Target, a DUF465 domain-containing protein from Pseudomonadota: MHVEHHSLSNDFPEKQAQLLKLSQEDPTFARKAENYEALSQRIRSLEDGADSATLESLKQEHRVLKEDIARDLKRAAGGSCCGGCCG

Starting design, a nanobody: QVQLVESGGGLVQPGGSLRLSCAASGFTSRLHPMAWFRQAPGKEREGVSWLNIVEGTTTYVDSVKDRFTISRHNANNTVYLQMNMLKPEDTAIYYCAARDSLRDAIGAEEYDYWGQGTQVTVSS

Predicted complex (target, then binder):
Amino acid sequence: MHVEHHSLSNDFPEKQAQLLKLSQEDPTFARKAENYEALSQRIRSLEDGADSATLESLKQEHRVLKEDIARDLKRAAGGSCCGGCCG
Amino acid sequence: QVQLVESGGGLVQPGGSLRLSCAASGFTSRLHPMAWFRQAPGKEREGVSWLNIVEGTTTYVDSVKDRFTISRHNANNTVYLQMNMLKPEDTAIYYCAARDSLRDAIGAEEYDYWGQGTQVTVSS
């Protein structure tokens, strides 16, 4: 079928339906989810003895990507924008 | 707007050195794999060096191994190519490129963003 999003499922446990929907219907979101999983695994593998400057940079980018994904999931859930005119 | 801007090219004598810079801006993530490609007149564009921070890899085509070094400044989002022991066959337009995917790729067709290129000429 497809690669499961273990890190995203853990970080957004209340958004499982939106995760599945966007991963299947939105190729751009699917790319973000794959990148998030790769980044999460790399960070985990580096925490045991990696260069701290590299690890810090990866964690910063991980947070940025997480926020971007969160915005996509919120939009898919029908977010706080009522009627599409909120700007 | 994603932008890649190369600099540092020029004319140099055989055996000399140059350092190319690629300033990246407009990315929503700073983890994009980046690479240097080059194209000499009448030849196909070829890969020179590849950098993937997520996979922790640096790769070079055999003809430049031990002479060129790719590096990145995290704070500035700038990638460098230090070129030493330059030869006339290194003469080409050098291009900086980046991918949307965080996975490694070698071929030019796999790269989504490109700079305008900077000329490097090695001549006595």

Nobody has measured any of this at the bench: the structures are computed, and each verdict on binding is a prediction read from the modelled complex.

## Mutant 1: S29T

Problem: Take the starting design as the reference and make one replacement, S29T, in CDR1 (residues are numbered straight along each chain). True or false: the nanobody is now predicted to bind the target less well than the reference.

Solution: True; predicted binding is weaker. In the reference, the binder's S29 only grazes the target's E61. With T29, the model settles on no trustworthy placement, so there are no new contacts to compare. Threonine keeps the hydroxyl and adds just a methyl group, so the spot may be sensitive even to a little extra bulk. The reference stays as it was.

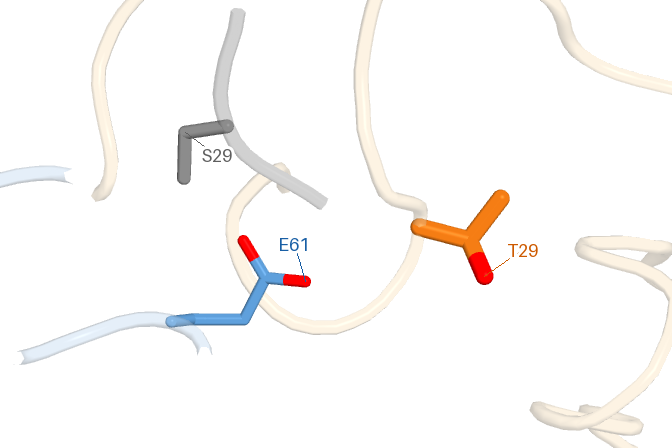
S29T in CDR1, laid onto the earlier design's pose, with the old side chain in gray, the new one in orange and the target's E61 in blue. Only one of the repeated predictions is pictured each time, with dashes for its possible hydrogen bonds; only those that persist from model to model count as bonds in the text.

## Mutant 2: L31E

Problem: Two positions along in CDR1, a greasy side chain gives way to an acidic one: L31E. Does the prediction say this favours binding or disfavours it?

Solution: It disfavours it. The binder's L31 rests against three target residues, L39, L58 and E61. The model finds no dependable arrangement for E31. A likely reason is charge: glutamate gives up leucine's greasy surface and brings a negative group near the target's own negative E61. The starting design remains the reference.

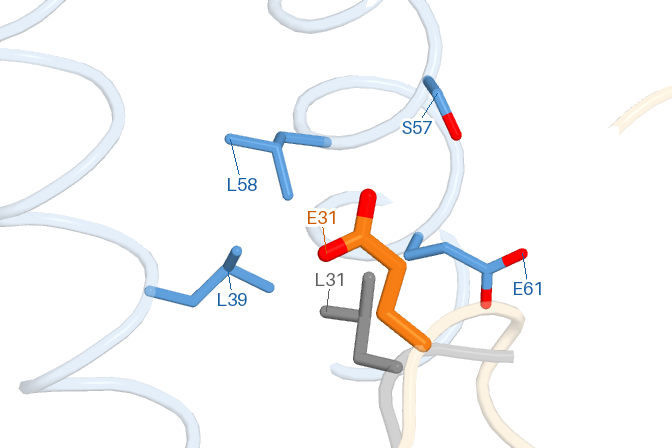
L31E in CDR1, laid onto the earlier design's pose, near the target's L39, S57, L58 and E61.

## Mutant 3: E55T

Problem: Move to CDR2, where E55T swaps an acid for a small, neutral, polar residue. Tell me whether this mutant is predicted to gain or lose affinity for the target.

Solution: It is predicted to lose affinity. The binder's E55 has only a light contact with the target's R42 in the reference, and the T55 model is too uncertain to show what replaces it. Still, glutamate is negative and R42 is positive, so removing the charge plausibly removes a helpful attraction. The replacement is not kept.

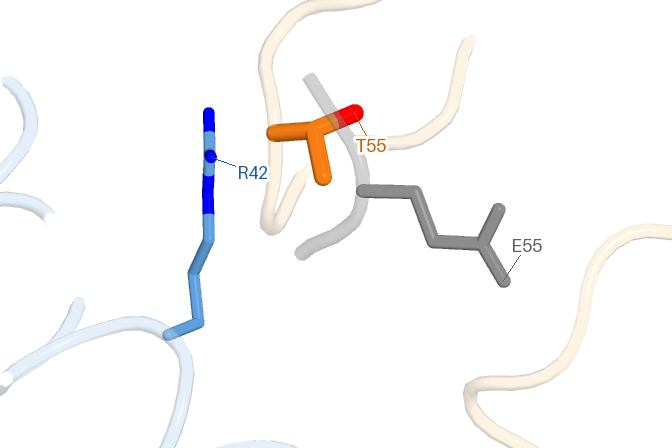
E55T in CDR2, laid onto the earlier design's pose, facing the target's R42.

## Mutant 4: L102R

Problem: Now CDR3, and a long, positively charged side chain in place of a greasy one: L102R. Can I order it without worrying about losing binding?

Solution: No, binding is expected to drop. In the reference, L102 does two jobs against the target's N35: its backbone hydrogen-bonds to that residue, and its side chain packs there. For R102, no reliable set of contacts emerges. Perhaps a charged group is poorly suited to a place where a greasy one was resting. L102 stays in the reference.

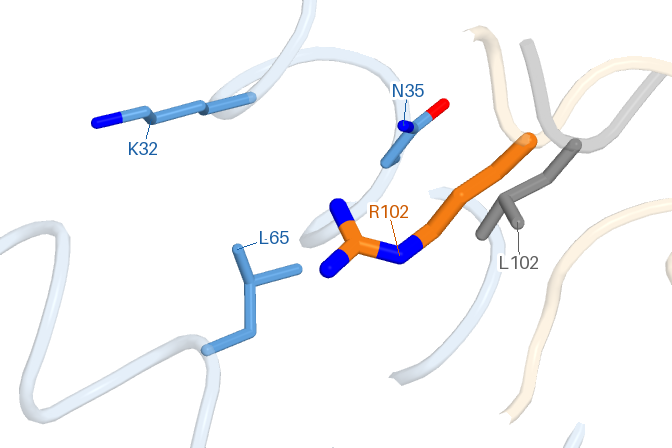
L102R in CDR3, laid onto the earlier design's pose, near the target's K32, N35 and L65.

## Mutant 5: V54I

Problem: Back in CDR2, V54I adds a single carbon to a branched, greasy side chain. True or false: the mutant is predicted to bind less well than the reference.

Solution: True; it is predicted to be the weaker binder. V54 packs against the target's L39, and its backbone hydrogen-bonds to the target's R42. I54 is just as greasy, yet the model cannot place it with confidence. The contacts do not say why so mild a change costs anything, and it is better to leave that open. The starting design is still the reference.

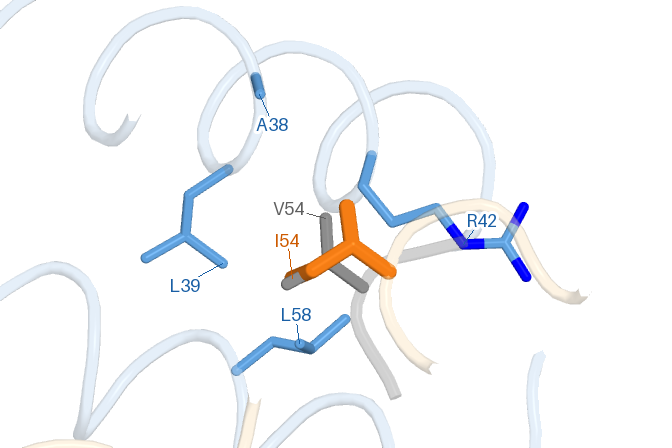
V54I in CDR2, with the target's A38, L39, R42 and L58.

## Mutant 6: V54M

Problem: Same position, different shape: V54M puts a longer, unbranched side chain where valine was. Is this predicted to favour binding or disfavour it?

Solution: It favours it, and by a large margin. V54 reached only L39 with its side chain; M54 packs on A38, L39 and R42 of the target, while the backbone hydrogen bond to R42 survives. Elsewhere, the binder's D100 now packs on the target's R31, though L31 gives up its contact with E61. Methionine's length and flexibility probably let it cover more of this surface, which valine is too short to do. V54M is carried forward, and the reference now contains it.

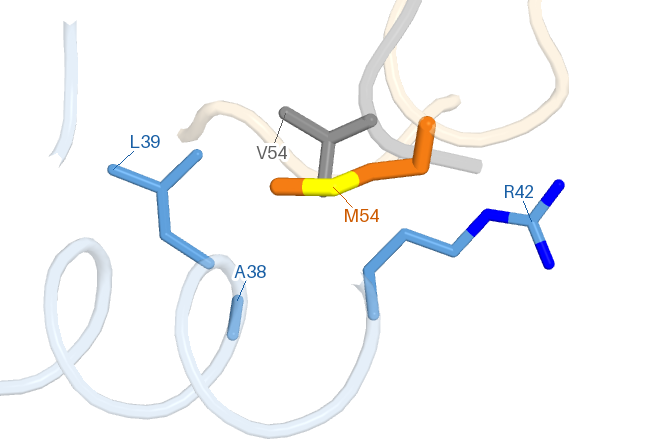
V54M in CDR2, with the target's A38, L39 and R42.

## Mutant 7: I53E

Problem: With M54 in place, look next door. I53E exchanges a greasy residue of CDR2 for an acidic one. Tell me whether the prediction is a gain or a loss of affinity.

Solution: A gain, and again a large one. The puzzle is that E53 itself has no steady contact with the target, whereas I53 at least brushed the target's T54 and L58. What changes is the neighbourhood. The binder's L31 now packs on L39 and E61, and R30 hydrogen-bonds to S57, in exchange for a backbone hydrogen bond from R30 to E61 and the packing of L102 on L39. Losing a greasy side chain that was hardly used may cost little, but the contacts do not really account for so big an improvement. I53E joins V54M in the reference.

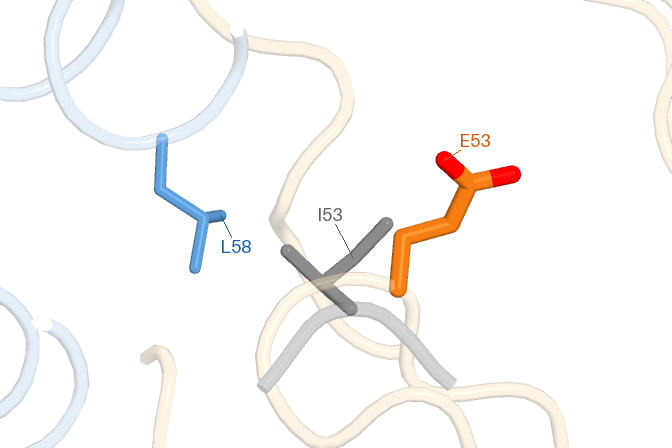
I53E in CDR2, near the target's L58.

## Mutant 8: L102F

Problem: Return to position 102 in CDR3, this time with an aromatic ring: L102F. Can I order it without fearing for the binding?

Solution: Yes, binding is expected to improve, plainly if not as dramatically as in the previous two mutants. The backbone hydrogen bond to the target's N35 is kept. The side chain, which packed only on N35 as leucine, now packs on both N35 and L39. A broad, greasy ring presumably has the surface to touch both at once. A salt bridge between the binder's R30 and the target's E61 also appears. The reference now carries V54M/I53E/L102F.

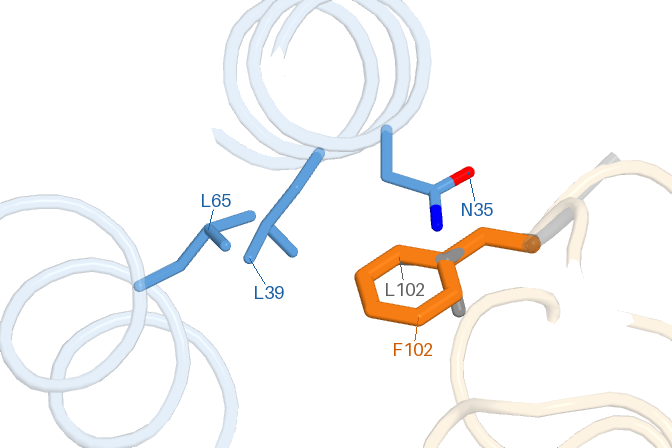
L102F in CDR3, with the target's N35, L39 and L65.

## Mutant 9: F102M

Problem: Methionine served well at position 54, so try it here: F102M. True or false: the mutant is predicted to fall behind the reference.

Solution: True; predicted binding is weaker. M102 keeps the backbone hydrogen bond to N35 and still packs on that residue, but F102's contact with L39 is gone. Methionine is greasy and long, yet it lacks the broad face of a ring, which may be what spans the two target residues. F102 stays.

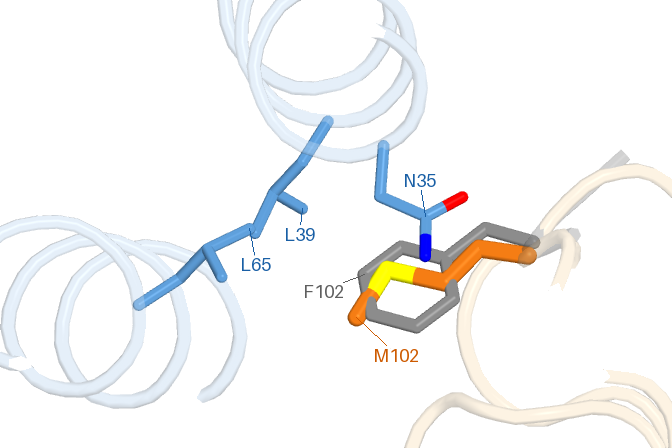
F102M in CDR3, with the target's N35, L39 and L65.

## Mutant 10: R30P

Problem: In CDR1, R30P removes a positive charge and puts in a rigid, uncharged residue. Does the prediction favour it or disfavour it?

Solution: Neither, it seems; the mutant comes out about level with the reference. R30 forms a salt bridge with the target's E61. P30 cannot do that, but it still packs on E61. The likely reading is that this salt bridge, sound as it looks, adds little that simple packing cannot replace. With no improvement, R30 is retained.

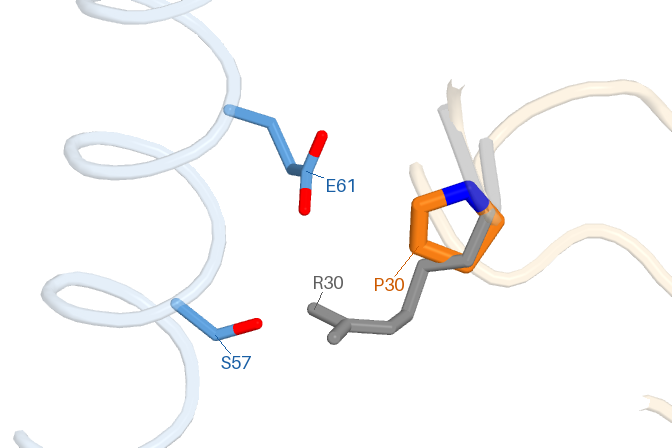
R30P in CDR1, beside the target's S57 and E61.

## Mutant 11: F102V

Problem: Position 102 again, now with a small, branched, greasy side chain: F102V. Tell me whether the mutant is predicted to gain or lose affinity.

Solution: It is predicted to lose a great deal. V102 keeps both the backbone hydrogen bond and the packing on N35, but the contact with L39 disappears, as it did with methionine. The salt bridge between R30 and E61 vanishes too. Valine is probably too small to fill the space the ring occupied. The reference is unchanged.

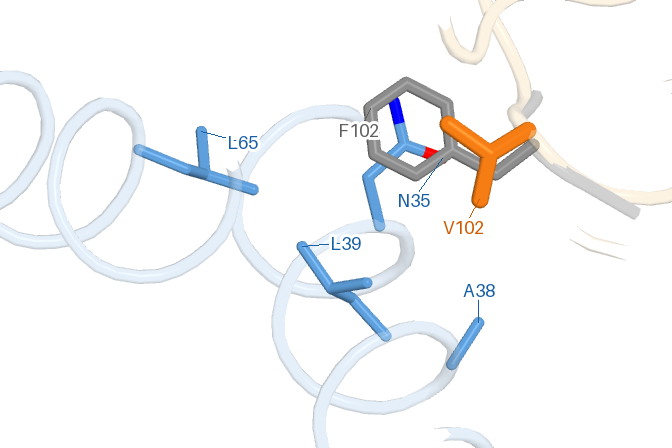
F102V in CDR3, with the target's N35, A38, L39 and L65.

## Mutant 12: R30Y

Problem: Here is another way to give up the charge in CDR1: R30Y, with an aromatic ring that carries a hydroxyl. Can I order it without worrying about losing binding?

Solution: Yes, binding is expected to hold steady. The salt bridge to the target's E61 is replaced by packing on that same residue, plus a hydrogen bond to S57. Tyrosine can both pack and hydrogen-bond, which plausibly makes up for the missing charge. A tie does not displace the reference, so R30 remains.

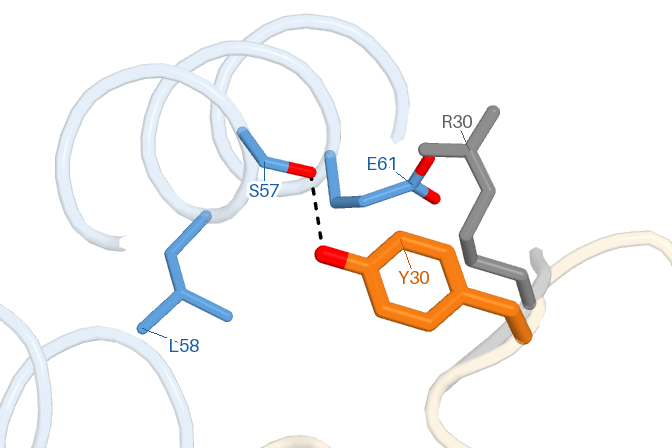
R30Y in CDR1, near the target's S57, L58 and E61.

## Mutant 13: S29Y

Problem: What if the large tyrosine goes one position earlier, as S29Y? True or false: the mutant is now predicted to bind less well than the reference.

Solution: True, and the predicted drop is large. Count the contacts alone and you might be fooled. S29 hydrogen-bonds to the target's E61; Y29 packs on V64 and L65 and hydrogen-bonds to D68. R30, M54 and F102 pick up contacts as well. But L31 loses L39, and M54 loses both A38 and R42. The bulky ring probably disturbs an arrangement that suited a small serine, and new contacts do not repay the old ones. S29 stays.

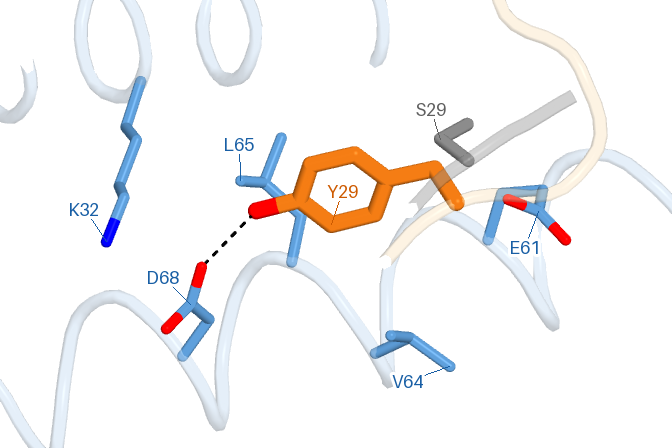
S29Y in CDR1, with the target's K32, E61, V64, L65 and D68.

## Mutant 14: L31V

Problem: L31V keeps the side chain greasy but trims it. Would you say the prediction favours this replacement or disfavours it?

Solution: It disfavours it. L31 packs on L39, L58 and E61 of the target, while V31 merely brushes L58 and E61 and misses L39. R30 gains a backbone hydrogen bond to E61, but the salt bridge between the binder's E55 and the target's R42 is lost. Being greasy is apparently not enough here; the side chain also needs leucine's reach. L31 is kept.

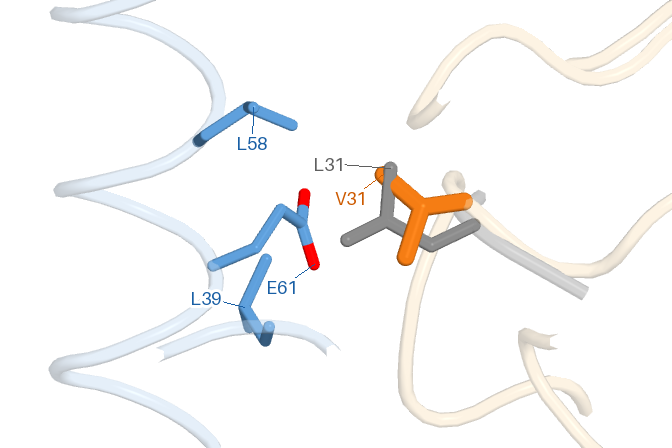
L31V in CDR1, with the target's L39, L58 and E61.

## Mutant 15: F102N

Problem: So far the reference's F102 has been exchanged only for greasy residues. F102N tries a small polar one. Tell me whether predicted affinity goes up or down.

Solution: Down, and by a lot. F102's packing on N35 and L39 has no dependable counterpart, because the model is unsure where N102 goes. Asparagine is small and polar, so it probably makes a poor partner for the greasy L39. The reference keeps its phenylalanine.

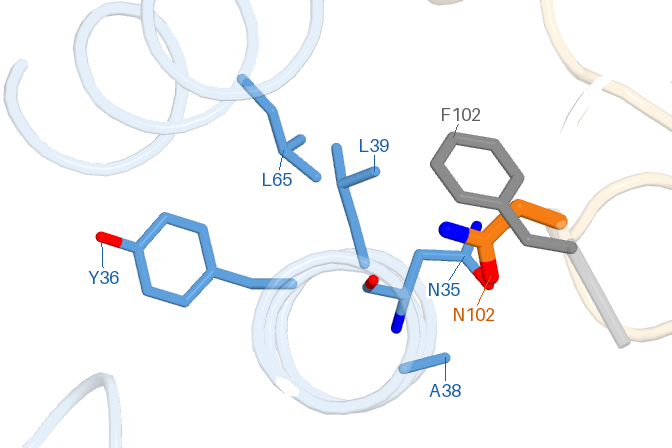
F102N in CDR3, laid onto the earlier design's pose, near the target's N35, Y36, A38, L39 and L65.

## Mutant 16: R30F

Problem: A third replacement for the arginine in CDR1 is R30F, a ring with no charge and no hydroxyl. Can I order it and expect binding to survive?

Solution: Yes, binding is predicted to hold steady. F30 packs on the target's E61 where R30 formed a salt bridge. Proline, tyrosine and phenylalanine have now all come out level with arginine, and all three pack on E61. That suggests contact with E61 matters more here than the charge does. The reference still has R30.

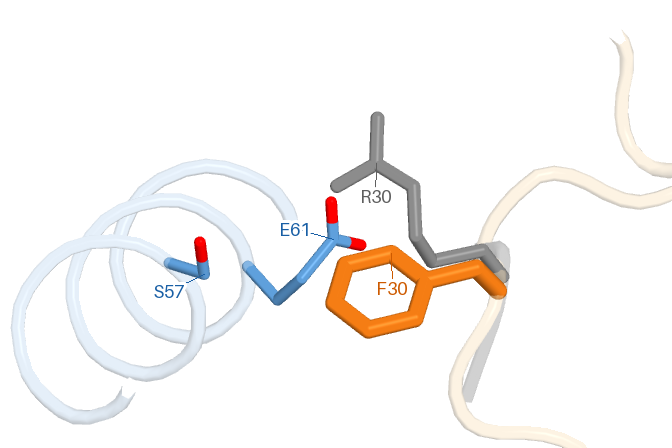
R30F in CDR1, beside the target's S57 and E61.

## Mutant 17: D100A

Problem: In CDR3, D100A cuts an acidic side chain down to a single methyl group. True or false: the mutant is predicted to bind less well than the reference.

Solution: False; it is predicted to bind about as well. D100 packs on the target's R31 and hydrogen-bonds through its backbone to N35, and A100 does both. The acid group therefore seems to contribute little, even with a positive arginine close by. D100 stays, since nothing is gained by changing it.

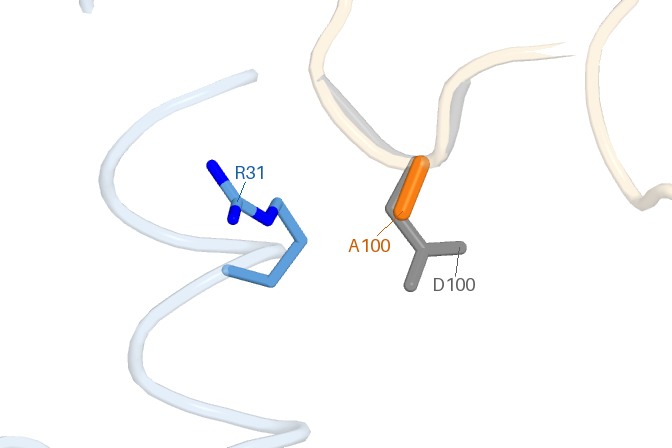
D100A in CDR3, beside the target's R31.

## Mutant 18: F102K

Problem: One more at position 102: F102K, a long side chain with a positive charge at its end. Is it predicted to favour binding or disfavour it?

Solution: It disfavours it strongly. F102 packs on N35 and L39, and the model gives K102 no settled position to compare. As with the earlier arginine, a charged group is probably a poor substitute for a greasy side chain beside L39. The reference stands.

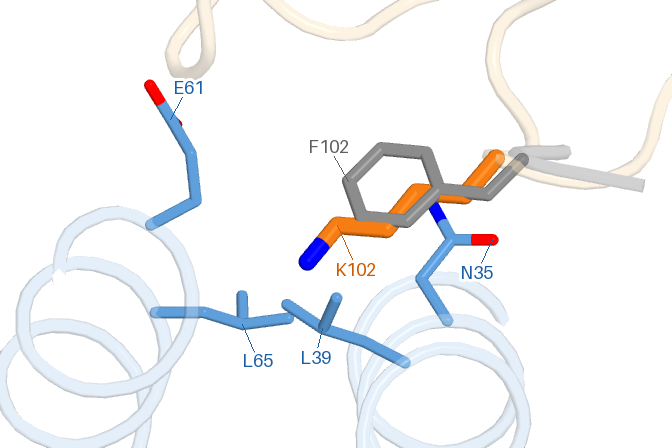
F102K in CDR3, laid onto the earlier design's pose, near the target's N35, L39, E61 and L65.

The best design overall is therefore the starting nanobody with V54M/I53E/L102F, predicted to bind far better than the start: QVQLVESGGGLVQPGGSLRLSCAASGFTSRLHPMAWFRQAPGKEREGVSWLNEMEGTTTYVDSVKDRFTISRHNANNTVYLQMNMLKPEDTAIYYCAARDSFRDAIGAEEYDYWGQGTQVTVSS

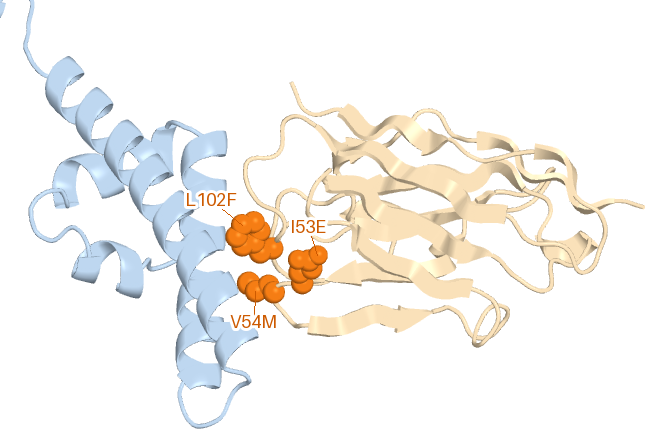
The whole final complex, with the target in pale blue, the binder in pale orange and the side chains that differ from the start as orange spheres.

## What this target wants from a binder

The target offers a helical surface with a greasy patch around A38, L39 and L58, edged by the charged residues R31, R42 and E61. The predictions favor meeting that patch with greasy side chains of the right shape. At position 102, they favor phenylalanine, which packs on both N35 and L39. Leucine, methionine and valine fall short of it, and asparagine and lysine fare badly. At position 54, they favor a long, flexible methionine over valine or isoleucine. At position 31, they favor leucine: valine is too short, and glutamate brings the wrong kind of chemistry.

Around these, the predictions favor a small serine at position 29, with threonine a little too much and tyrosine far too much. They also favor an acid at position 55, facing R42, though threonine is the only alternative tried. Glutamate at position 53 helps greatly in the model, for reasons its contacts leave unclear. Positions 30 and 100 are forgiving: proline, tyrosine or phenylalanine can stand in for R30, and alanine for D100.

What should be avoided is a charge at position 102, bulk at position 29, and the habit of counting contacts. S29Y gains several and is still predicted to bind far less well, because the contacts that matter most seem to be those of L31, M54 and F102 with the greasy patch.